The binder covers a patch of NirD, the small subunit of a bacterial nitrite reductase, where neighbouring β-strands and their loops present hydrophobic side chains among charged ones. The binder is a 119-residue nanobody. All structures here are predicted, and each effect on binding is a computed judgement of the modelled interface, not a measurement.

Target sequence: MNAVVSESNDWLEIGKIEDIPKLGSRVVKRAEGDIAIFRNSDNEVFALLNRCPHKGGPLSEGIVYGKTVTCPMHNWCLGLNNGEAVAPDEGCTPTYPIKIEGEKVFLSLQQQNDCEAETE

Starting nanobody sequence: EVQLLESGGGLVQPGGSLRLSCAASGRTFSTYFMAWFRQAPGKERELVSEISPNGFTVYADSVKGRFTISRDNSKNTLYLQMNSLKPEDTAVYYCNAISVIGLDSDDYWGQGTLVTVSS

Predicted complex (target, then binder):
């Protein structure tokens, strides 16, 4: 039996970049809370908690443009790189590290920004 | 497809310990988020603990410091060590698995194992 350490920073292979629609997203489902994986037109990939800070709507259904996603509920724009609402709106959602090696996409579950996750 | 089978439940006195096991069969266990949920009579099912494929763990506040989740990928088995058990821990405990590979969202559940903590 191996003891489990909560400080792991190992990368999880979650798929290939081609699995993520350009200007779209795919969702990593988890018991703790879903993570939306976004791909923009430049093939940059970002991971955010799939929850808009305003009303909890699924960011995965939002419109991706550059380094932002527009939440479908009330058109809040969030930065994909930092999870922060674009002014004048306020709020944030957790973001997570992404690494691309060749065509493979890796996700880290260690939150990269200072945003506190909202409770469900 | 993954099949999950829980074991290790039973009747225990307050302050006691139990170790739950969940044996997984089917596709590669090592690529799944594994979790324990519990459901007490008349309550909604709640997350107890989650462990990622690479060992990152999360615990509900009510069990932190008393329960330890672990996995043995070589045996395709998930564990929950439950110490300092309280009557409020009484519930049916369920094993849950969610694939992360290929951005697949299918999840799988066991049938549950009953834990009763009673003086």
């Amino acid at each position: 039996m191996n003891a489990v350490v909560s400080e792991s920073n190992d990368w999880l292979e979650i798929g290939k970049i081609e699995d993520i629609p350009k200007l779209g997203s795919r969702v990593v489902k988890r018991a703790e809370g879903d993570i939306a994986i976004f791909r923009n037109s430049d093939n940059e990939v970002f991971a955010l908690l799939n929850r808009c800070p305003h009303k909890g709507g699924p960011l995965s259904e939002g419109i991706v443009y550059g380094k932002t996603v527009t939440c479908p509920m009330h058109n809040w724009c969030l930065g994909l790189n930092n999870g922060e609402a674009v002014a004048p709106d306020e709020g944030c959602t957790p973001t997570y590290p992404i690494k691309i090696e060749g065509e493979k996409v890796f996700l880290s579950l260690q939150q990269q920004n200072d945003c506190e996750a909202e409770t469900e | 497809e993954v099949q999950l089978l829980e074991s290790g439940g039973g009747l225990v006195q307050p302050g006691g310990s139990l170790r739950l096991s969940c044996a997984a069969s089917g596709r590669t266990f090592s690529t799944y988020f594994m979790a324990w949920f519990r459901q007490a009579p008349g309550k909604e099912r709640e997350l107890v603990s989650e462990i990622s494929p690479n060992g990152f763990t999360v615990y509900a506040d009510s069990v932190k410091g008393r329960f330890t989740i672990s996995r043995d990928n070589s045996k395709n088995t998930l564990y929950l060590q439950m110490n300092s058990l309280k009557p409020e821990d009484t519930a049916v405990y369920y094993c849950n698995a969610i694939s992360v590979i290929g951005l697949d969202s299918d999840d799988y559940w066991g049938q549950g194992t009953l834990v009763t903590v009673s003086s």

Residues are numbered sequentially along each chain, not by an antibody scheme. In the starting design, the first lead, CDR1 and CDR2 cover the target's L12 and L109, CDR3 lies along its R26 to R30 stretch, and framework residues F37 and L47 rest on its A31.

## Variant 1

E50->R, in CDR2, gives a poorer predicted binder. The glutamate forms a salt bridge with the target's R30 and hydrogen bonds to the backbone of A31 and E32, whereas the variant cannot be placed reliably. Reversing the charge beside R30 probably removes an anchor that this design depends on.

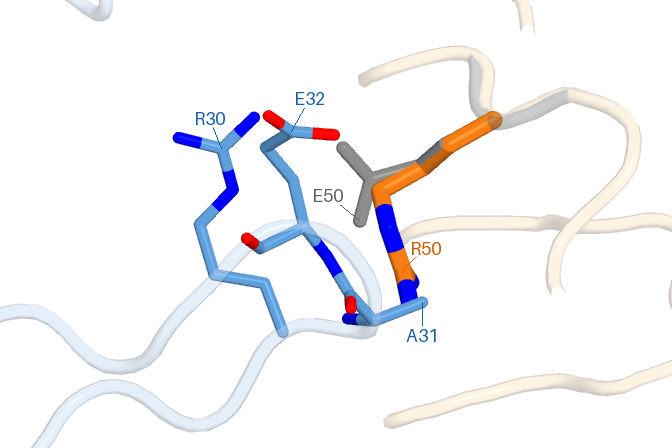
E50->R laid onto the earlier pose, with the old side chain in gray, the new one in orange and target residues R30, A31 and E32 in blue. Throughout, dashed lines are the polar contacts of just the one model drawn; a bond that most other predictions lack is treated as absent in the text.

## Variant 2

N54->H, also in CDR2, is a predicted loss. Asparagine hydrogen bonds to the backbone of the target's D10 and touches D10 and L12. With histidine the pose is uncertain, perhaps because a ring cannot reproduce the small amide's geometry.

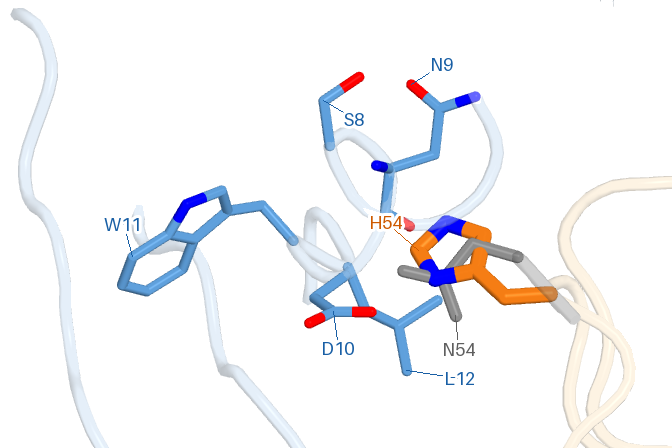
N54->H beside target residues S8 to L12.

## Variant 3

In CDR3, I98->L makes a poorer predicted binder. Isoleucine lies against the target's K29 and R30. Leucine is the same size but branches differently and yields no dependable pose, suggesting that hydrophobicity alone is insufficient.

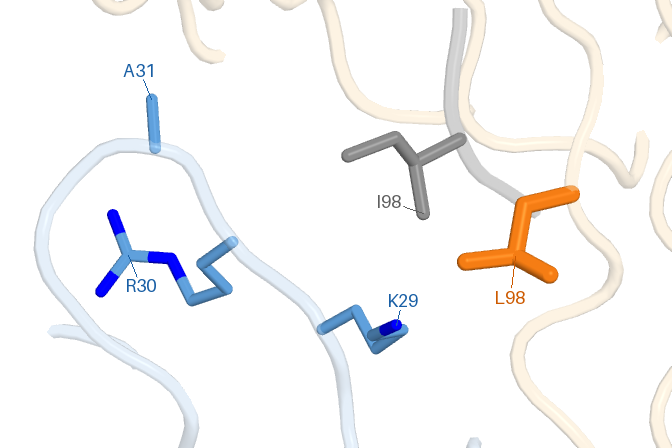
I98->L near the target's K29, R30 and A31.

## Variant 4

I98->Y also brings a predicted loss. An aromatic ring with a hydroxyl replaces the isoleucine on the target's K29 and R30, but the modelled complex is too uncertain to show why it fares worse.

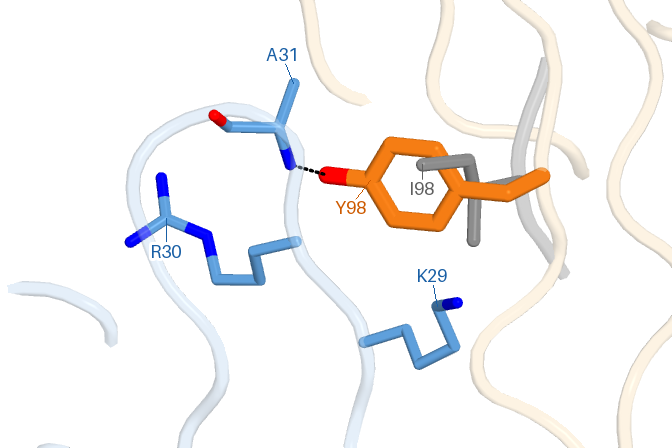
I98->Y with target residues K29, R30 and A31.

## Variant 5

S105->W, in CDR3, is a poorer predicted binder. Serine sits against the target's K29, and with tryptophan no clear arrangement emerges. The site may have little room for bulk.

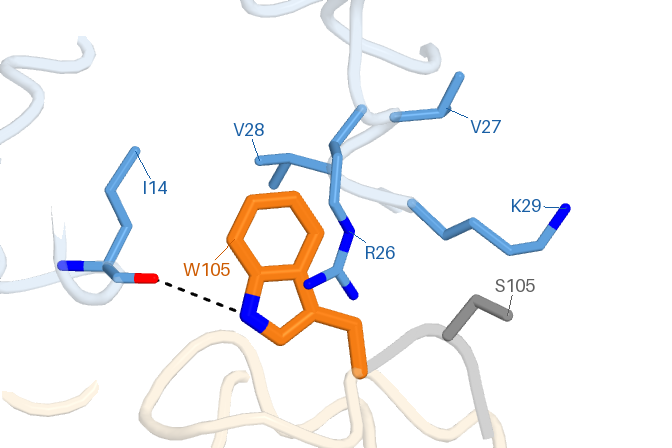
S105->W beside the target's I14 and R26 to K29.

## Variant 6

A predicted loss follows S52->Y in CDR2. Serine only grazes the target's L109, and tyrosine leaves the docking unresolved. The ring may crowd neighbouring contacts instead of filling a gap.

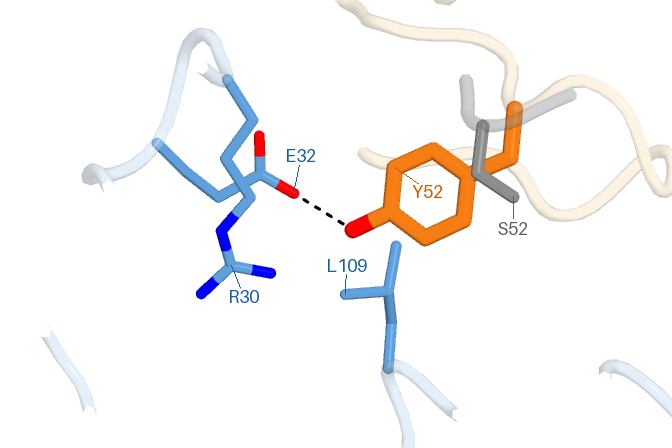
S52->Y near target residues R30, E32 and L109.

## Variant 7

I98->W gives a better predicted binder and becomes the current lead. Where isoleucine simply leans on the target's K29 and R30, tryptophan packs against K29 and hydrogen bonds to its backbone. The binder's F33 also reaches target V28, while its E50 loses the hydrogen bond to E32. The indole's broad face and NH donor plausibly make a combination that leucine and tyrosine cannot match.

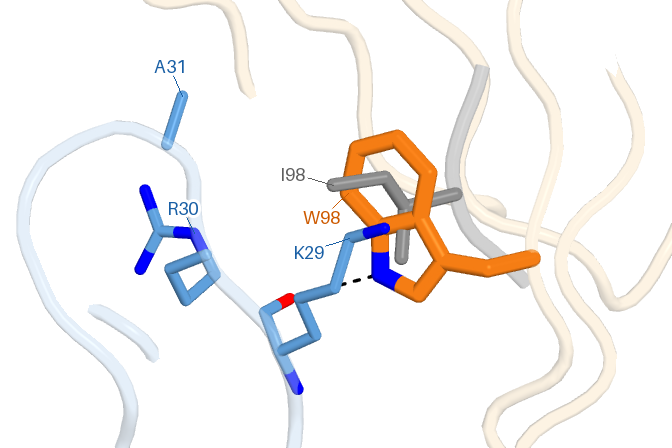
I98->W with the target's K29, R30 and A31.

## Variant 8

W98->V causes a large predicted loss. Valine can neither supply the side-chain hydrogen bond to the target's K29 backbone nor cover as much surface, and the binder no longer settles into a credible pose.

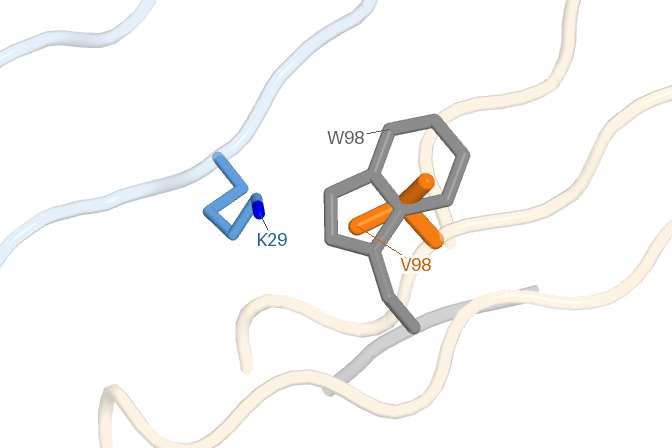
W98->V beside target residue K29.

## Variant 9

L103->F, in CDR3, is a predicted gain and joins W98 in the current lead. Leucine touches the target's D19 and R26. Phenylalanine keeps both and adds the hydrophobic I14, I20, V28 and I37, while its backbone hydrogen bonds to R26 and to the backbone of I14.

The binder's G102 also pairs with the I14 backbone, V100 moves from target I14 to V28, F33 leaves V28, and N54 meets target N9. The ring appears to fill a hydrophobic pocket and seat the loop against the strand.

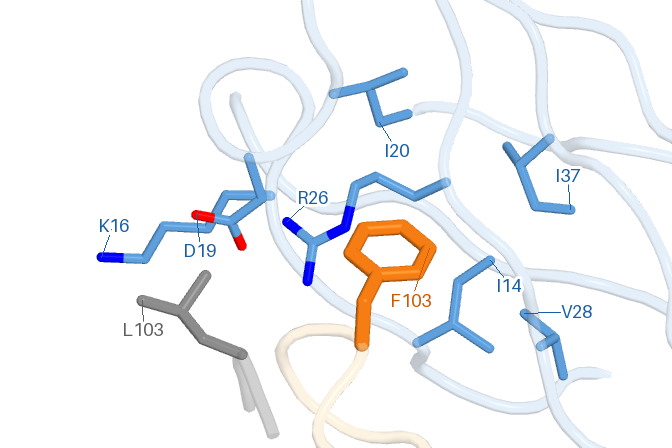
L103->F, with the old binder laid onto the new pose, among target residues including I14, I20, R26, V28 and I37.

## Variant 10

V100->R, in CDR3, makes a far poorer predicted binder. Valine packs against the target's V28, while the arginine variant has no trustworthy pose. A long, charged side chain probably suits neither this nonpolar spot nor the target's nearby K29 and R30.

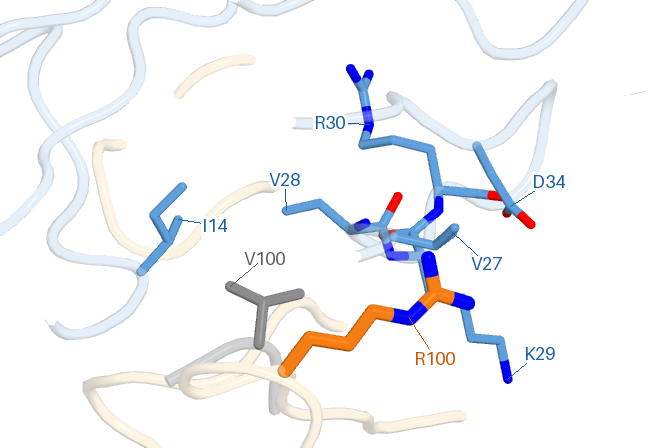
V100->R laid onto the earlier pose, near the target's I14, V27 to R30 and D34.

## Variant 11

W98->L is a predicted loss. Leucine preserves the packing on the target's K29 and R30 but lacks the hydrogen bond to the K29 backbone. The binder's E50 regains contact with target E32, V100 trades V28 for L12, and N54 releases N9. The result supports a role for the indole's hydrogen bond, though its greater size may matter too.

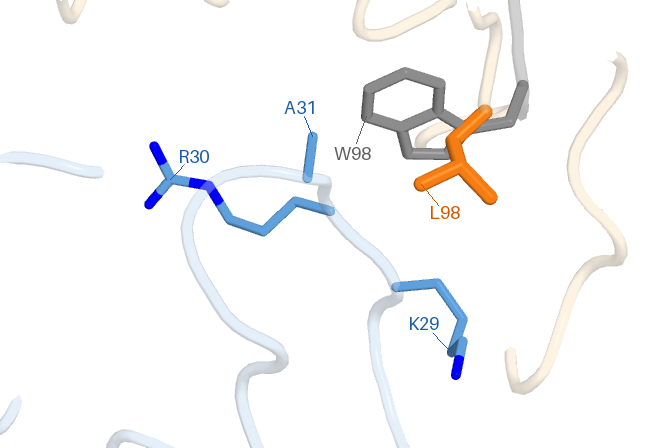
W98->L next to target residues K29, R30 and A31.

## Variant 12

N54->E yields a poorer predicted binder. In the current lead, asparagine hydrogen bonds to the backbone of the target's N9 and touches N9 and L12. Glutamate contacts only D10, so it likely suffers both from losing a donor and from approaching another acid.

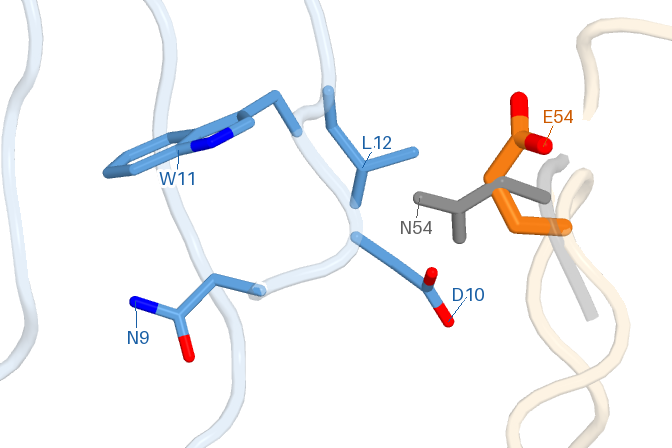
N54->E beside the target's N9 to L12.

## Variant 13

N54->D is likewise a predicted loss. Aspartate touches the target's D10 and L12, and the binder's F103 picks up G15, but the N9 hydrogen bond disappears and a negative charge sits close to D10. Since aspartate nearly matches asparagine in shape, the neutral amide seems to be what counts.

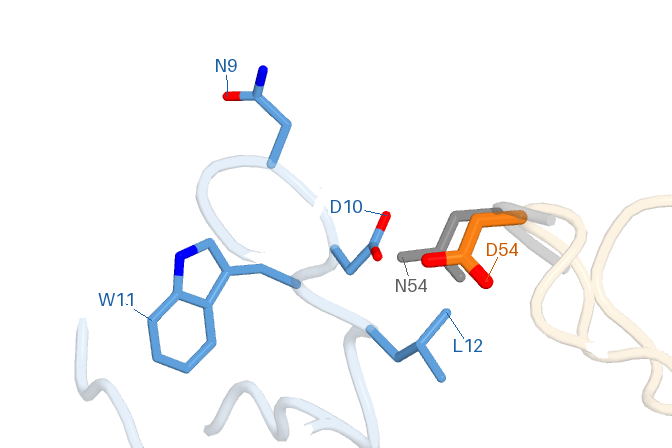
N54->D with target residues N9 to L12.

## Variant 14

E50->R, now made alongside W98 and F103, gives a better predicted binder and is carried forward. Glutamate's salt bridge to the target's R30 and hydrogen bond to the A31 backbone give way to a salt bridge with E32 and packing on L109, although arginine lies near the like-charged R30.

The pose shifts: the binder's W98 gains target L12 and V28, and F37 gains E32, while F33, L47 and P53 lose R30, A31 and L12, respectively. The same replacement was a predicted loss in the starting design. The remodelled CDR3 may now hold the binder well enough for it to change charge partners, but neither CDR3 replacement can be singled out as the cause.

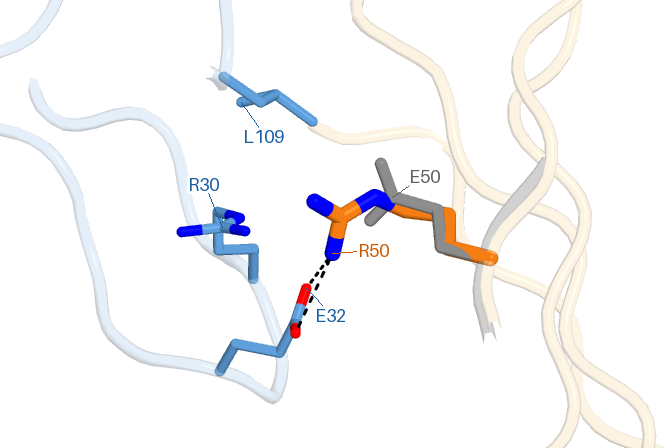
E50->R, with the old binder laid onto the new pose, near the target's R30, E32 and L109.

## Variant 15

T31->I, in CDR1, comes out as a poorer predicted binder. Neither side chain contacts the target consistently, so the contacts do not explain the result.

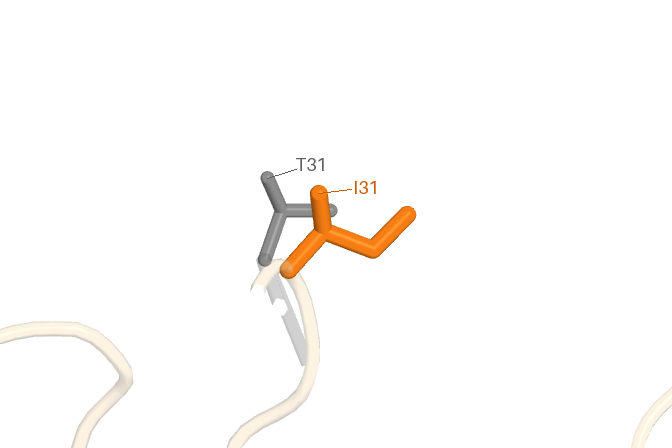
T31->I, with no target residue close enough to be drawn.

## Variant 16

S105->T produces a predicted loss. Both residues touch the target's K29 and hydrogen bond to its backbone. However, the binder's G102 loses its hydrogen bond to target R26, and F103 loses K16. Even one extra methyl group may displace the loop, consistent with the earlier tryptophan result.

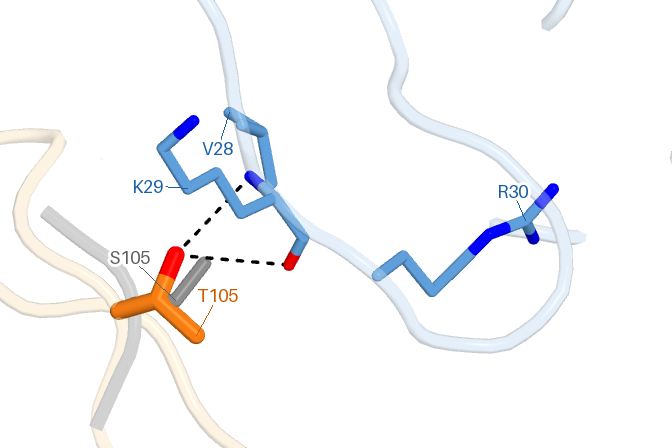
S105->T beside target residues V28, K29 and R30.

## Variant 17

G55->I, in CDR2, leaves predicted binding about the same, and the current lead stays. Neither residue makes lasting contact with the target, so the added hydrophobic surface apparently goes unused.

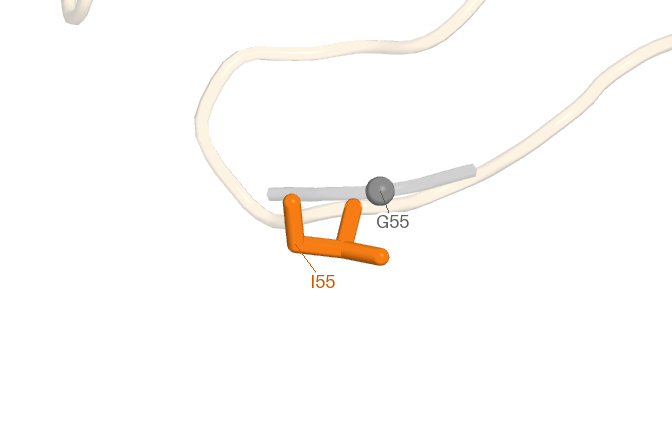
G55->I, with no target residue near enough to show.

## The final design

The best design is variant 14, which carries I98->W, L103->F and E50->R. It is a far better predicted binder than the starting design, and its interface is modelled with confidence.

Final nanobody sequence: EVQLLESGGGLVQPGGSLRLSCAASGRTFSTYFMAWFRQAPGKERELVSRISPNGFTVYADSVKGRFTISRDNSKNTLYLQMNSLKPEDTAVYYCNAWSVIGFDSDDYWGQGTLVTVSS

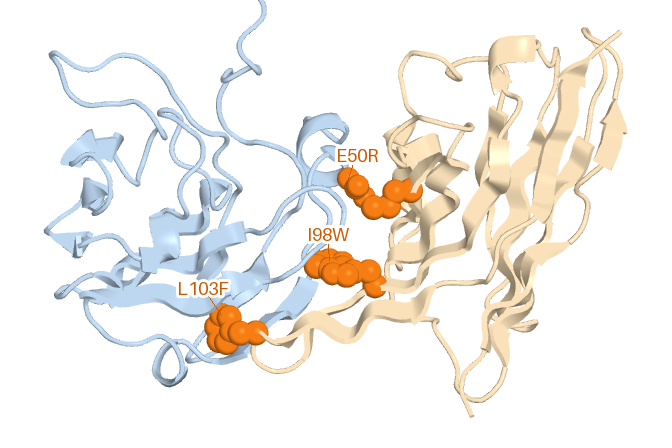
The whole final complex, with the target in pale blue, the binder in pale orange and the side chains that differ from the start as orange spheres.

## What the target wants

The predictions favor a CDR3 that combines hydrophobic packing with backbone hydrogen bonds. Tryptophan at binder position 98 spans the target's L12, V28, R30 and L109 and bonds to the K29 backbone. Phenylalanine at 103 occupies the pocket lined by target I14, I20, I37 and V105, with a small nonpolar valine at 100 covering L12, I14 and V28. The binder's G102 and F103 pair with the I14 backbone, D104 forms a salt bridge with target R26, and a compact serine at 105 bonds to the K29 backbone.

Outside CDR3, the binder's F33 covers target L12 and L109, and its framework rests on A31 and E32. Binder position 50 is favored as a charge matched to the pose: glutamate facing R30 in the starting design, arginine facing E32 once W98 and F103 are present.

The predictions disfavor aliphatic residues or tyrosine in place of W98, arginine at 100, tyrosine at 52 and larger side chains at 105. They prefer asparagine to histidine or an acid at 54, as tested before the pose shifted, and show no benefit from isoleucine at 31 or 55, which make no steady contact with the target.